The starting design is a 63-residue minibinder that lays two helices against the helices of FlgN, a flagellar export chaperone from Alteromonadaceae. Every structure and binding outcome described here is computed rather than measured.

Target sequence: MQSLQSALEQQISQLESLAALLDKELHLISTRNAEDLMNLLQQKEQTLDAIQDTDAFLNKHYQVQMSDTQPPAEAEALVARARKILEQCQYQTQINQRAVEQGQLRLTHLRNLMLEVRAKESLTYDKSGKPNSGRSGSGVQA

Starting design: MSSSSSPSSAEEFLRYARAWVKLVKRKIREASSGEGELDIYELLARTGYVSREEFEEALRELS

Here is the predicted structure of the unmutated complex.
């Protein structure tokens, strides 16, 4: 039988796992690793499912064992710990969202630049192979 | 900092955490059940942000 303290420790571990996934997510967004991001999204959903299952147990057991309004000091310390980790997860989620949005804006900007370069490539070919060859210095190609 | 604006009691924390977890899961499920082949960045853009209004509504539904 799982105790209230053991379930709180399990939830803390699950929240720490979520925080680690969110930290890794930011890195993968920044390096544009789409494949690993897809795998991480699945892991994030699985971790959220586990947290939800532990919460259902905690909700039932907390009401029964804490009917008085005086929880043990150890349980209160674990709750405080869990609260800090959850706040960290919420904050990191907002950071990751902003990183996705900024990456999307940069892709749109880059695409517009590539279209401009492509339009310039229709210009006449010469020794440098570019319309403005002044500083490149080594356009020797067929 | 270490002691920012957290719920003051264990029961409030558990309800708070439940609301957030359910909302984030719902967003992931809704984005993933969308039609077609959404790329991962569109999925993340749809699921990564929980608005203050959405979260406050979820809290009210649980209380």
């Amino acid at each position: 039988m799982q105790s209230l303290q053991s379930a709180l420790e399990q939830q803390i571990s699950q929240l720490e796992s979520l925080a680690a996934l969110l930290d890794k997510e930011l890195h993968l967004i920044s390096t544009r690793n789409a494949e690993d991001l897809m795998n991480l999204l699945q892991q994030k959903e699985q971790t959220l499912d586990a947290i939800q299952d532990t919460d259902a147990f905690l909700n039932k057991h907390y009401q029964v064992q804490m009917s008085d309004t005086q929880p043990p000091a150890e349980a209160e310390a674990l709750v405080a710990r869990a609260r800090k980790i959850l706040e960290q997860c919420q904050y990191q989620t907002q950071i990751n969202q902003r990183a996705v949005e900024q990456g999307q804006l940069r892709l749109t900007h880059l695409r517009n630049l590539m279209l401009e370069v492509r339009a310039k490539e229709s210009l006449t070919y010469d020794k440098s192979g570019k319309p403005n060859s002044g500083r490149s210095g080594s356009g020797v190609q067929a | 900092m270490s002691s920012s604006s957290s719920p003051s009691s264990a029961e409030e924390f558990l309800r708070y955490a439940r609301a957030w977890v359910k909302l984030v899961k719902r967003k992931i499920r809704e984005a993933s059940s969308g039609e077609g082949e959404l790329d991962i960045y569109e999925l993340l853009a749809r699921t990564g942000y929980v608005s203050r209004e959405e979260f406050e509504e979820a809290l009210r539904e649980l209380s």

The binder's first helix supplies most of the interface. Its F13 lies against target V79, A82, R83 and L86, and its W20 against target L18, L86, C89 and Q90. Binder V21, V24 and I28 continue this nonpolar face, while R18 and K25 form salt bridges with target D55 and D49, respectively. From the second helix, I40, L43 and L44 cover a patch around target L37.

In comparison to the starting design, the variant carrying W20Y shows a loss of predicted affinity. Tyrosine keeps an aromatic ring but offers less surface than tryptophan, and may cover target L18, L86 and C89 less completely. This is an inference, since the variant cannot be placed reliably on the target. The starting design remains the working design, the one on which the next variant is built.

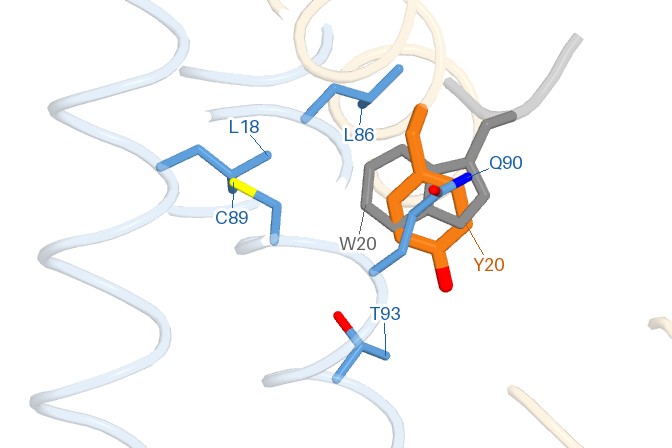
W20Y is overlaid on the earlier pose near target L18, L86 and C89, with the old side chain gray, the new one orange and target residues blue. In every panel, a dashed line is a polar contact in that particular model; the description keeps to bonds found in a majority of the models.

Predicted affinity following A10I + F13I + A17L turns out far lower. Binder A10 and F13 originally share target V79, and A17 grazes target L86. The variant enlarges both alanines and trades a flat ring for a branched chain, which may spoil the fit. Its position is uncertain, and no single substitution can be blamed.

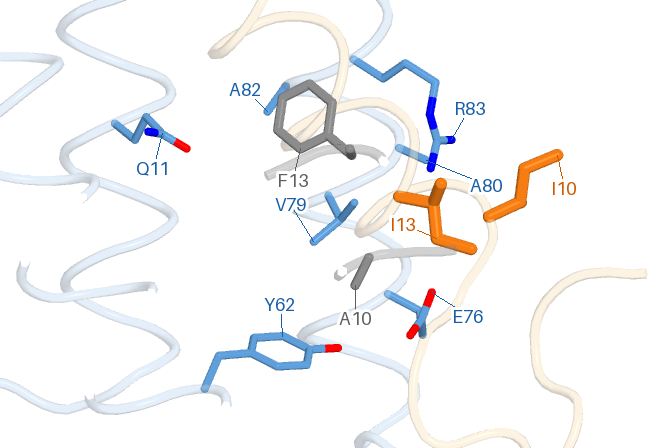
F13I and A10I are overlaid on the earlier pose near target Y62, V79, A82 and R83.

The next variant is L14E + W20Y + R29L, which is predicted to bind far more weakly than the working design. Besides repeating the tyrosine, it puts a carboxylate where leucine meets target L58 and Y62, and removes a positive charge near target E45. Either could add to the loss, though no dependable bound structure shows how.

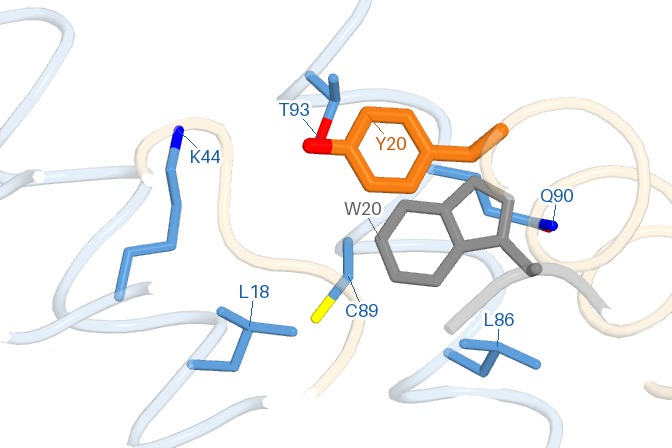
W20Y from this variant is overlaid on the earlier pose near target L18, L86, C89 and Q90.

For S2K + W20K + V21I, computed binding is far lower, with no settled placement. Binder S2 has no regular partner, whereas V21 rests against target L48 and I51. A flexible, charged lysine seems a poor replacement for tryptophan among the target's leucines, but its effect is not isolated.

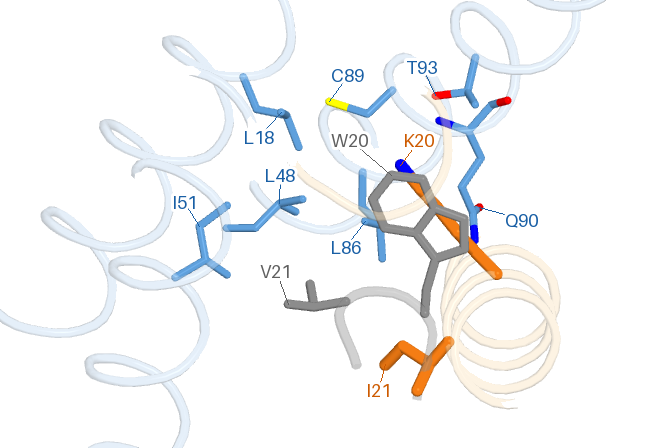
V21I and W20K are overlaid on the earlier pose near target L18, L48, I51 and L86.

Compared with the working design, the binder carrying Y16N + W20H + A45S shows a large loss of predicted affinity. Two aromatic side chains near target L86 become smaller and more polar, plausibly leaving that leucine poorly covered. Binder A45 hydrogen-bonds to target Q97 through its backbone, which serine could also do, but the new contacts are unresolved.

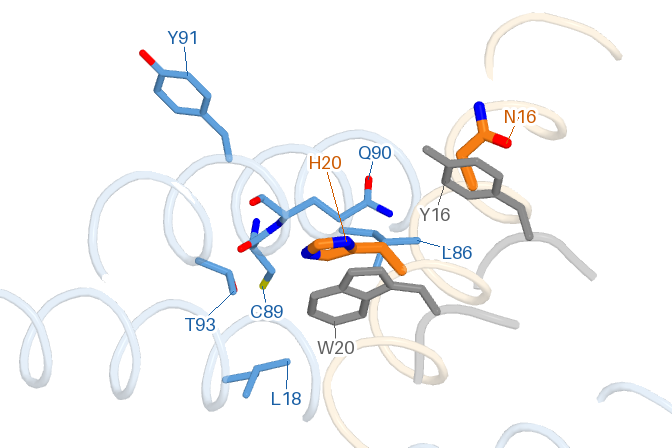
W20H and Y16N are overlaid on the earlier pose near target L18, L86, C89 and Q90.

Modelled affinity following Y49R turns out higher. In the loop after the binder's second helix, tyrosine lies against target Q94 and Q97. Arginine keeps the Q97 contact, and its long, positive side chain forms a salt bridge with target E101. That pairing probably explains the gain, even though binder R18 loses its bridge to target D55. This variant becomes the working design.

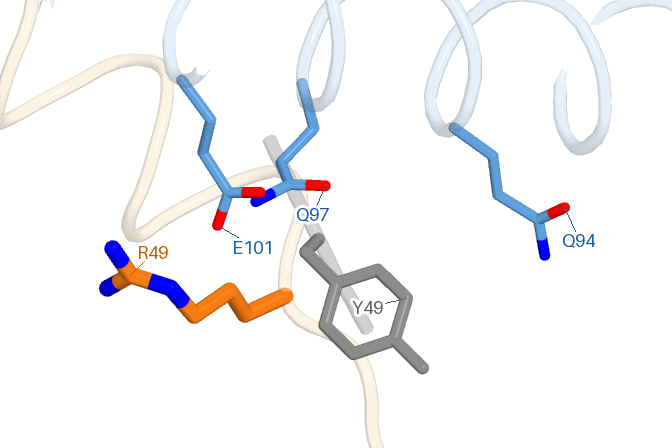
Y49R is shown with target Q94, Q97 and E101.

The next variant carries K25R and is predicted to bind far more weakly than the working design. The lysine forms a salt bridge with target D49 and a hydrogen bond with Q52. Arginine could in principle do both, yet the variant has no reliable placement. The contacts do not explain this loss, and the working design keeps its lysine.

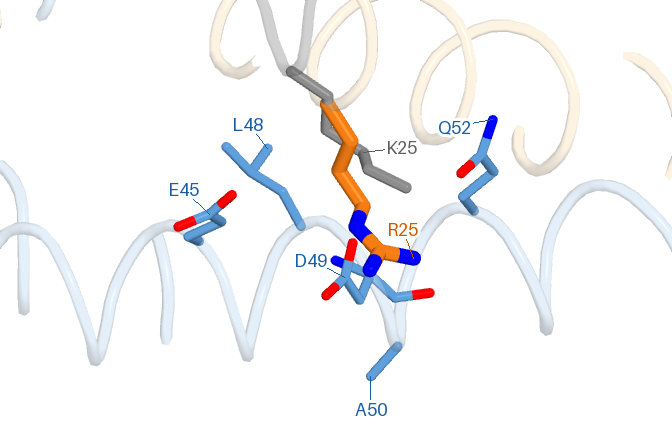
K25R is overlaid on the earlier pose near target L48, D49 and Q52.

For A10P + F13T + K25R, expected binding is far lower, and the bound arrangement is unclear. Threonine is too short to match phenylalanine's reach across target V79, A82, R83 and L86, and proline may disturb the binder's helix beside target Y62. Because K25R alone already causes a large loss, their separate costs remain unknown.

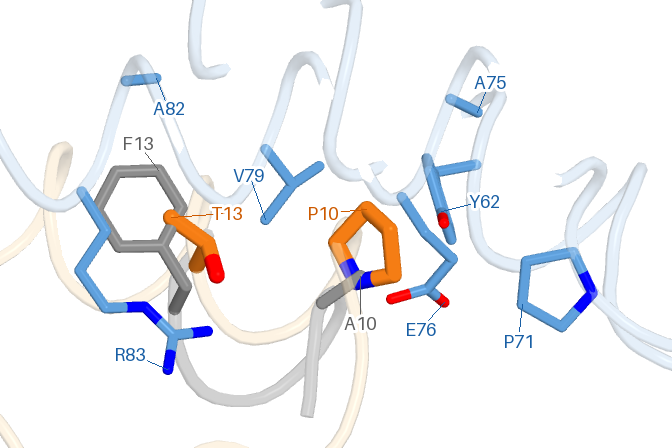
F13T and A10P are overlaid on the earlier pose near target Y62, V79, A82 and R83.

Relative to the working design, A10Y + L14W + I28H brings a large loss of predicted affinity. Binder A10 and L14 both meet target Y62, so two bulky rings may crowd that spot. Histidine also adds polarity where isoleucine contacts target L41. The model is too uncertain to distinguish these explanations.

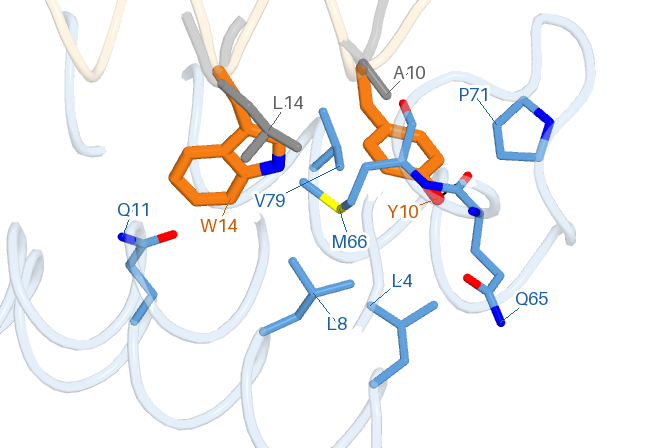
L14W and A10Y are shown with target L8, Q11, M66 and V79.

Computed affinity following S8N + K22T + R29E turns out far lower. Binder S8 and K22 only brush the target, but R29 forms salt bridges with target E45 and D49 in the working design. A glutamate facing those acids would probably be repelled, although the combined substitutions and an unresolved placement leave this unproven.

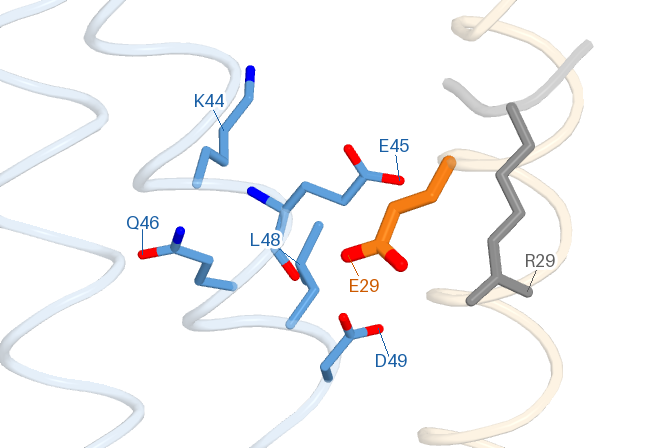
R29E is overlaid on the earlier pose near target E45 and D49.

Next comes W20I + V21Y + Y41Q, predicted to bind far more weakly than the working design. It removes the broad ring beside target L18 and L86, adds bulk against target L48 and I51, and gives up the tyrosine that hydrogen-bonds to the backbone of target R32. Both gaps and crowding are plausible, but no trustworthy complex emerges.

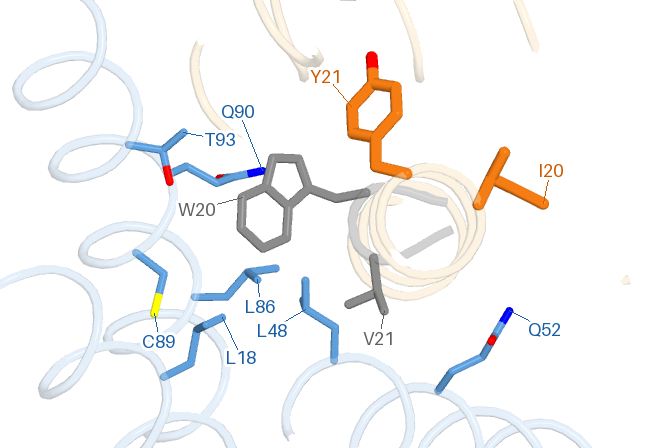
W20I and V21Y are overlaid on the earlier pose near target L18, L48, Q52 and L86.

For Y16A, predicted binding is far lower. In the working design, this tyrosine leans on target L86 and hydrogen-bonds to Q90. Alanine has neither the ring nor the hydroxyl, and the variant finds no clear position. As a lone substitution, it points directly to the value of Y16 in this design.

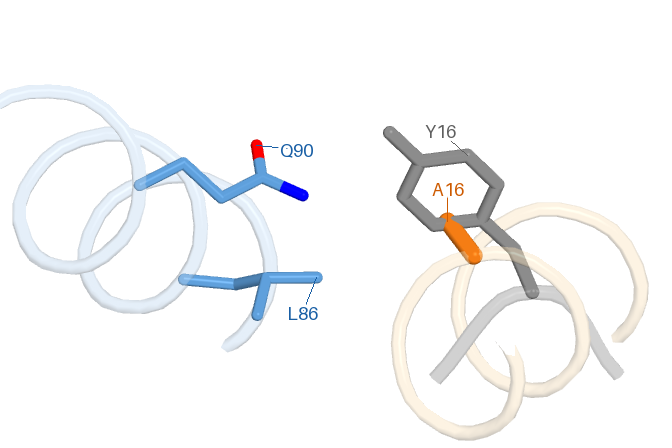
Y16A is shown with target L86 and Q90.

Against the working design, the binder carrying F13V + W20T + R49N shows a large loss of modelled affinity. The F13 and W20 rings beside target L86 give way to short side chains, and neutral asparagine cannot form the salt bridge with target E101. Any of these could account for the poorly defined complex.

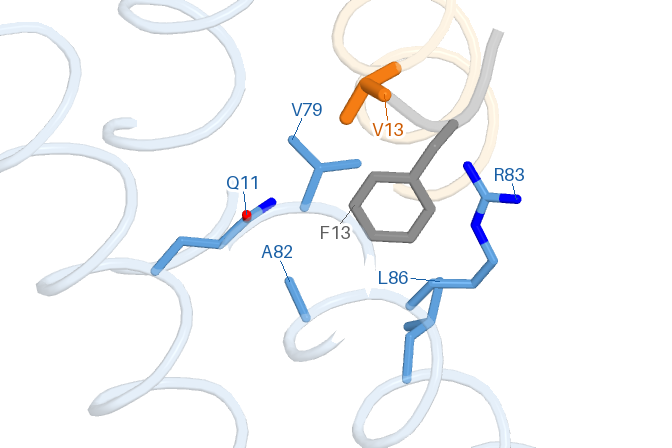
F13V is overlaid on the earlier pose near target V79, A82, R83 and L86.

Predicted affinity following S8M + F13E + L14Y turns out far lower, with no secure placement. Binder S8 is peripheral, while L14 meets target L58 and Y62, where tyrosine may fit badly. Glutamate at position 13 might pair with target R83, but burying its charge beside V79 and L86 is probably costly. The working design still carries only Y49R.

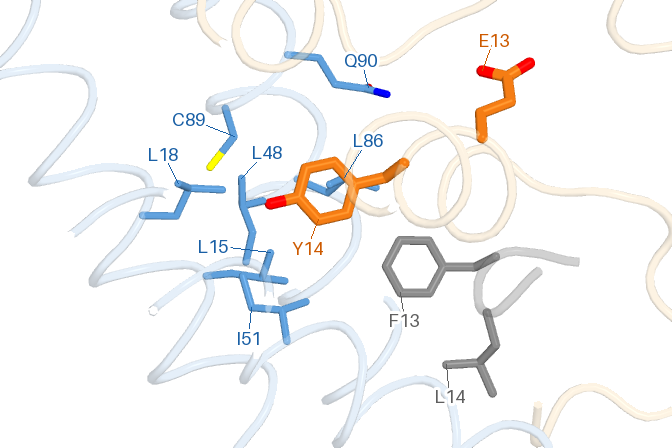
F13E and L14Y are overlaid on the earlier pose, with target L15, L18, I51 and L86 drawn.

The next variant is S6P + K25R + S32R, which is predicted to bind more strongly than the working design. Binder position 6 has no lasting target contact before or after. R25 keeps the lysine's bonds to target D49 and Q52 and also lies against L48. Where serine only skims target L41, binder R32 rests against it and forms a salt bridge with target E45. Meanwhile, binder Y41 loses its hydrogen bond to the target's backbone.

Since K25R alone is unfavorable, its effect evidently depends on the accompanying substitutions, perhaps through the added pairing with this acidic stretch of the target. All three enter the working design.

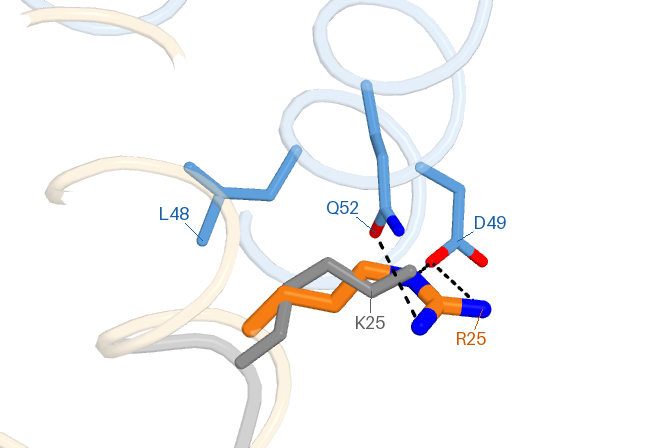
K25R is shown with target L48, D49 and Q52.

For A17L + I28F + Y41E, computed binding is higher. Alanine scarcely reaches the target, whereas L17 engages target Q11, I51 and L86. F28 keeps the isoleucine's contacts with target L41, K44 and E45 and extends to L48. E41 gives up the tyrosine's packing against target L37 and Q104, making only glancing contacts.

Elsewhere, binder L44 gains target E25 and L41, binder A10 and L14 leave target Y62, and Y16 loses its hydrogen bond to target Q90. Fuller nonpolar packing plausibly outweighs these losses, though no substitution is isolated. All three are carried forward, including A17L, previously part of an unfavorable combination.

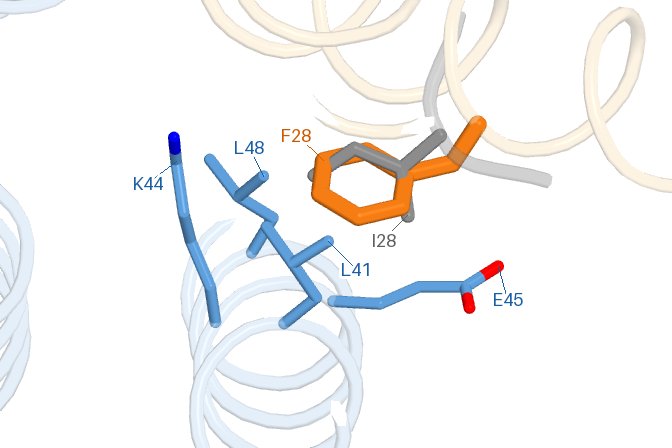
I28F is shown with target L41, K44, E45 and L48.

In comparison to the working design, the binder carrying L43Y shows a large loss of predicted affinity. Leucine sits against target M38, while tyrosine instead meets L41 and hydrogen-bonds to K44. The neighboring binder L44 loses target E25 and L37, suggesting that the larger ring unsettles the second helix. New contacts from binder P6 to target R83 and E87, and from A10 to target Y62, do not compensate. Leucine stays.

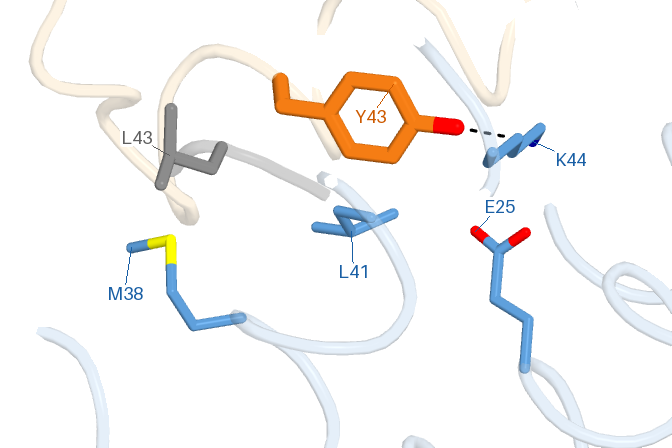
L43Y is shown with target E25, M38, L41 and K44.

Modelled affinity following S4P + A10P + F13T turns out far lower. Binder position 4 has no steady partner in either form. P10 loses the alanine's contact with target V79, T13 holds none of the phenylalanine's contacts, and L17 parts from target I51. This end of the first helix appears to lose its grip, whether through the prolines, the missing ring or both.

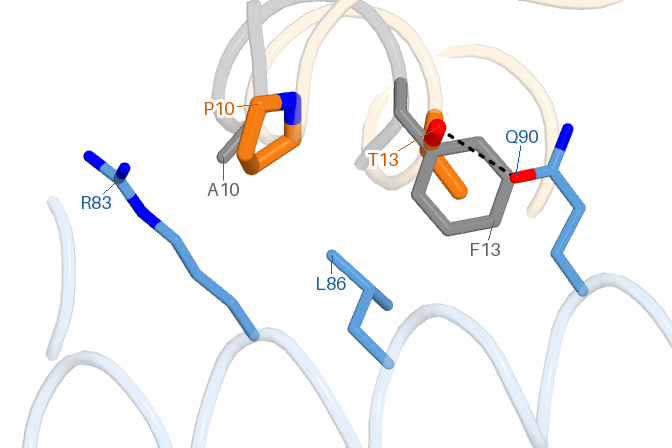
F13T and A10P are shown with the old binder overlaid on the new pose, alongside target R83, L86 and Q90.

The best design overall therefore carries S6P + A17L + K25R + I28F + S32R + Y41E + Y49R. It is predicted to bind far more strongly than the starting design, and its interface is modelled with confidence.

Final design: MSSSSPPSSAEEFLRYLRAWVKLVRRKFREARSGEGELDIEELLARTGRVSREEFEEALRELS

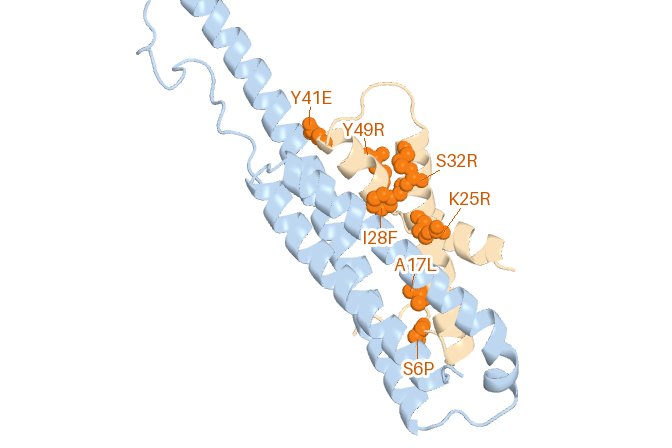
The final complex is shown with the target pale blue, the binder pale orange and the side chains that differ from the start as orange spheres.

Against FlgN, the predictions favor a long nonpolar face on the binder's first helix. Large aromatics suit positions 13 and 20, with phenylalanine beside target V79 and L86 and tryptophan beside target L18 and C89, supported by tyrosine at 16. Binder L17, V21, V24 and F28 extend that face across target I51, L48 and L41. On the second helix, aliphatic I40, L43 and L44 suit the patch around target L37 and M38.

Alongside this face, the predictions favor positive side chains opposite the target's acids: binder R18 with D55, R25 with D49 and R32 with E45. Arginine at 25 is favored only in designs that also carry P6 and R32. Arginine is also preferred to tyrosine at 49, although in the final model it contacts target Q97 without the E101 bridge.

The predictions argue most directly against shrinking binder Y16 or W20 and against tyrosine at 43. Less directly, because the evidence comes from combined substitutions, they discourage removing the ring at 13, crowding positions 10, 14 and 21, and placing an acid at 13, 14 or 29.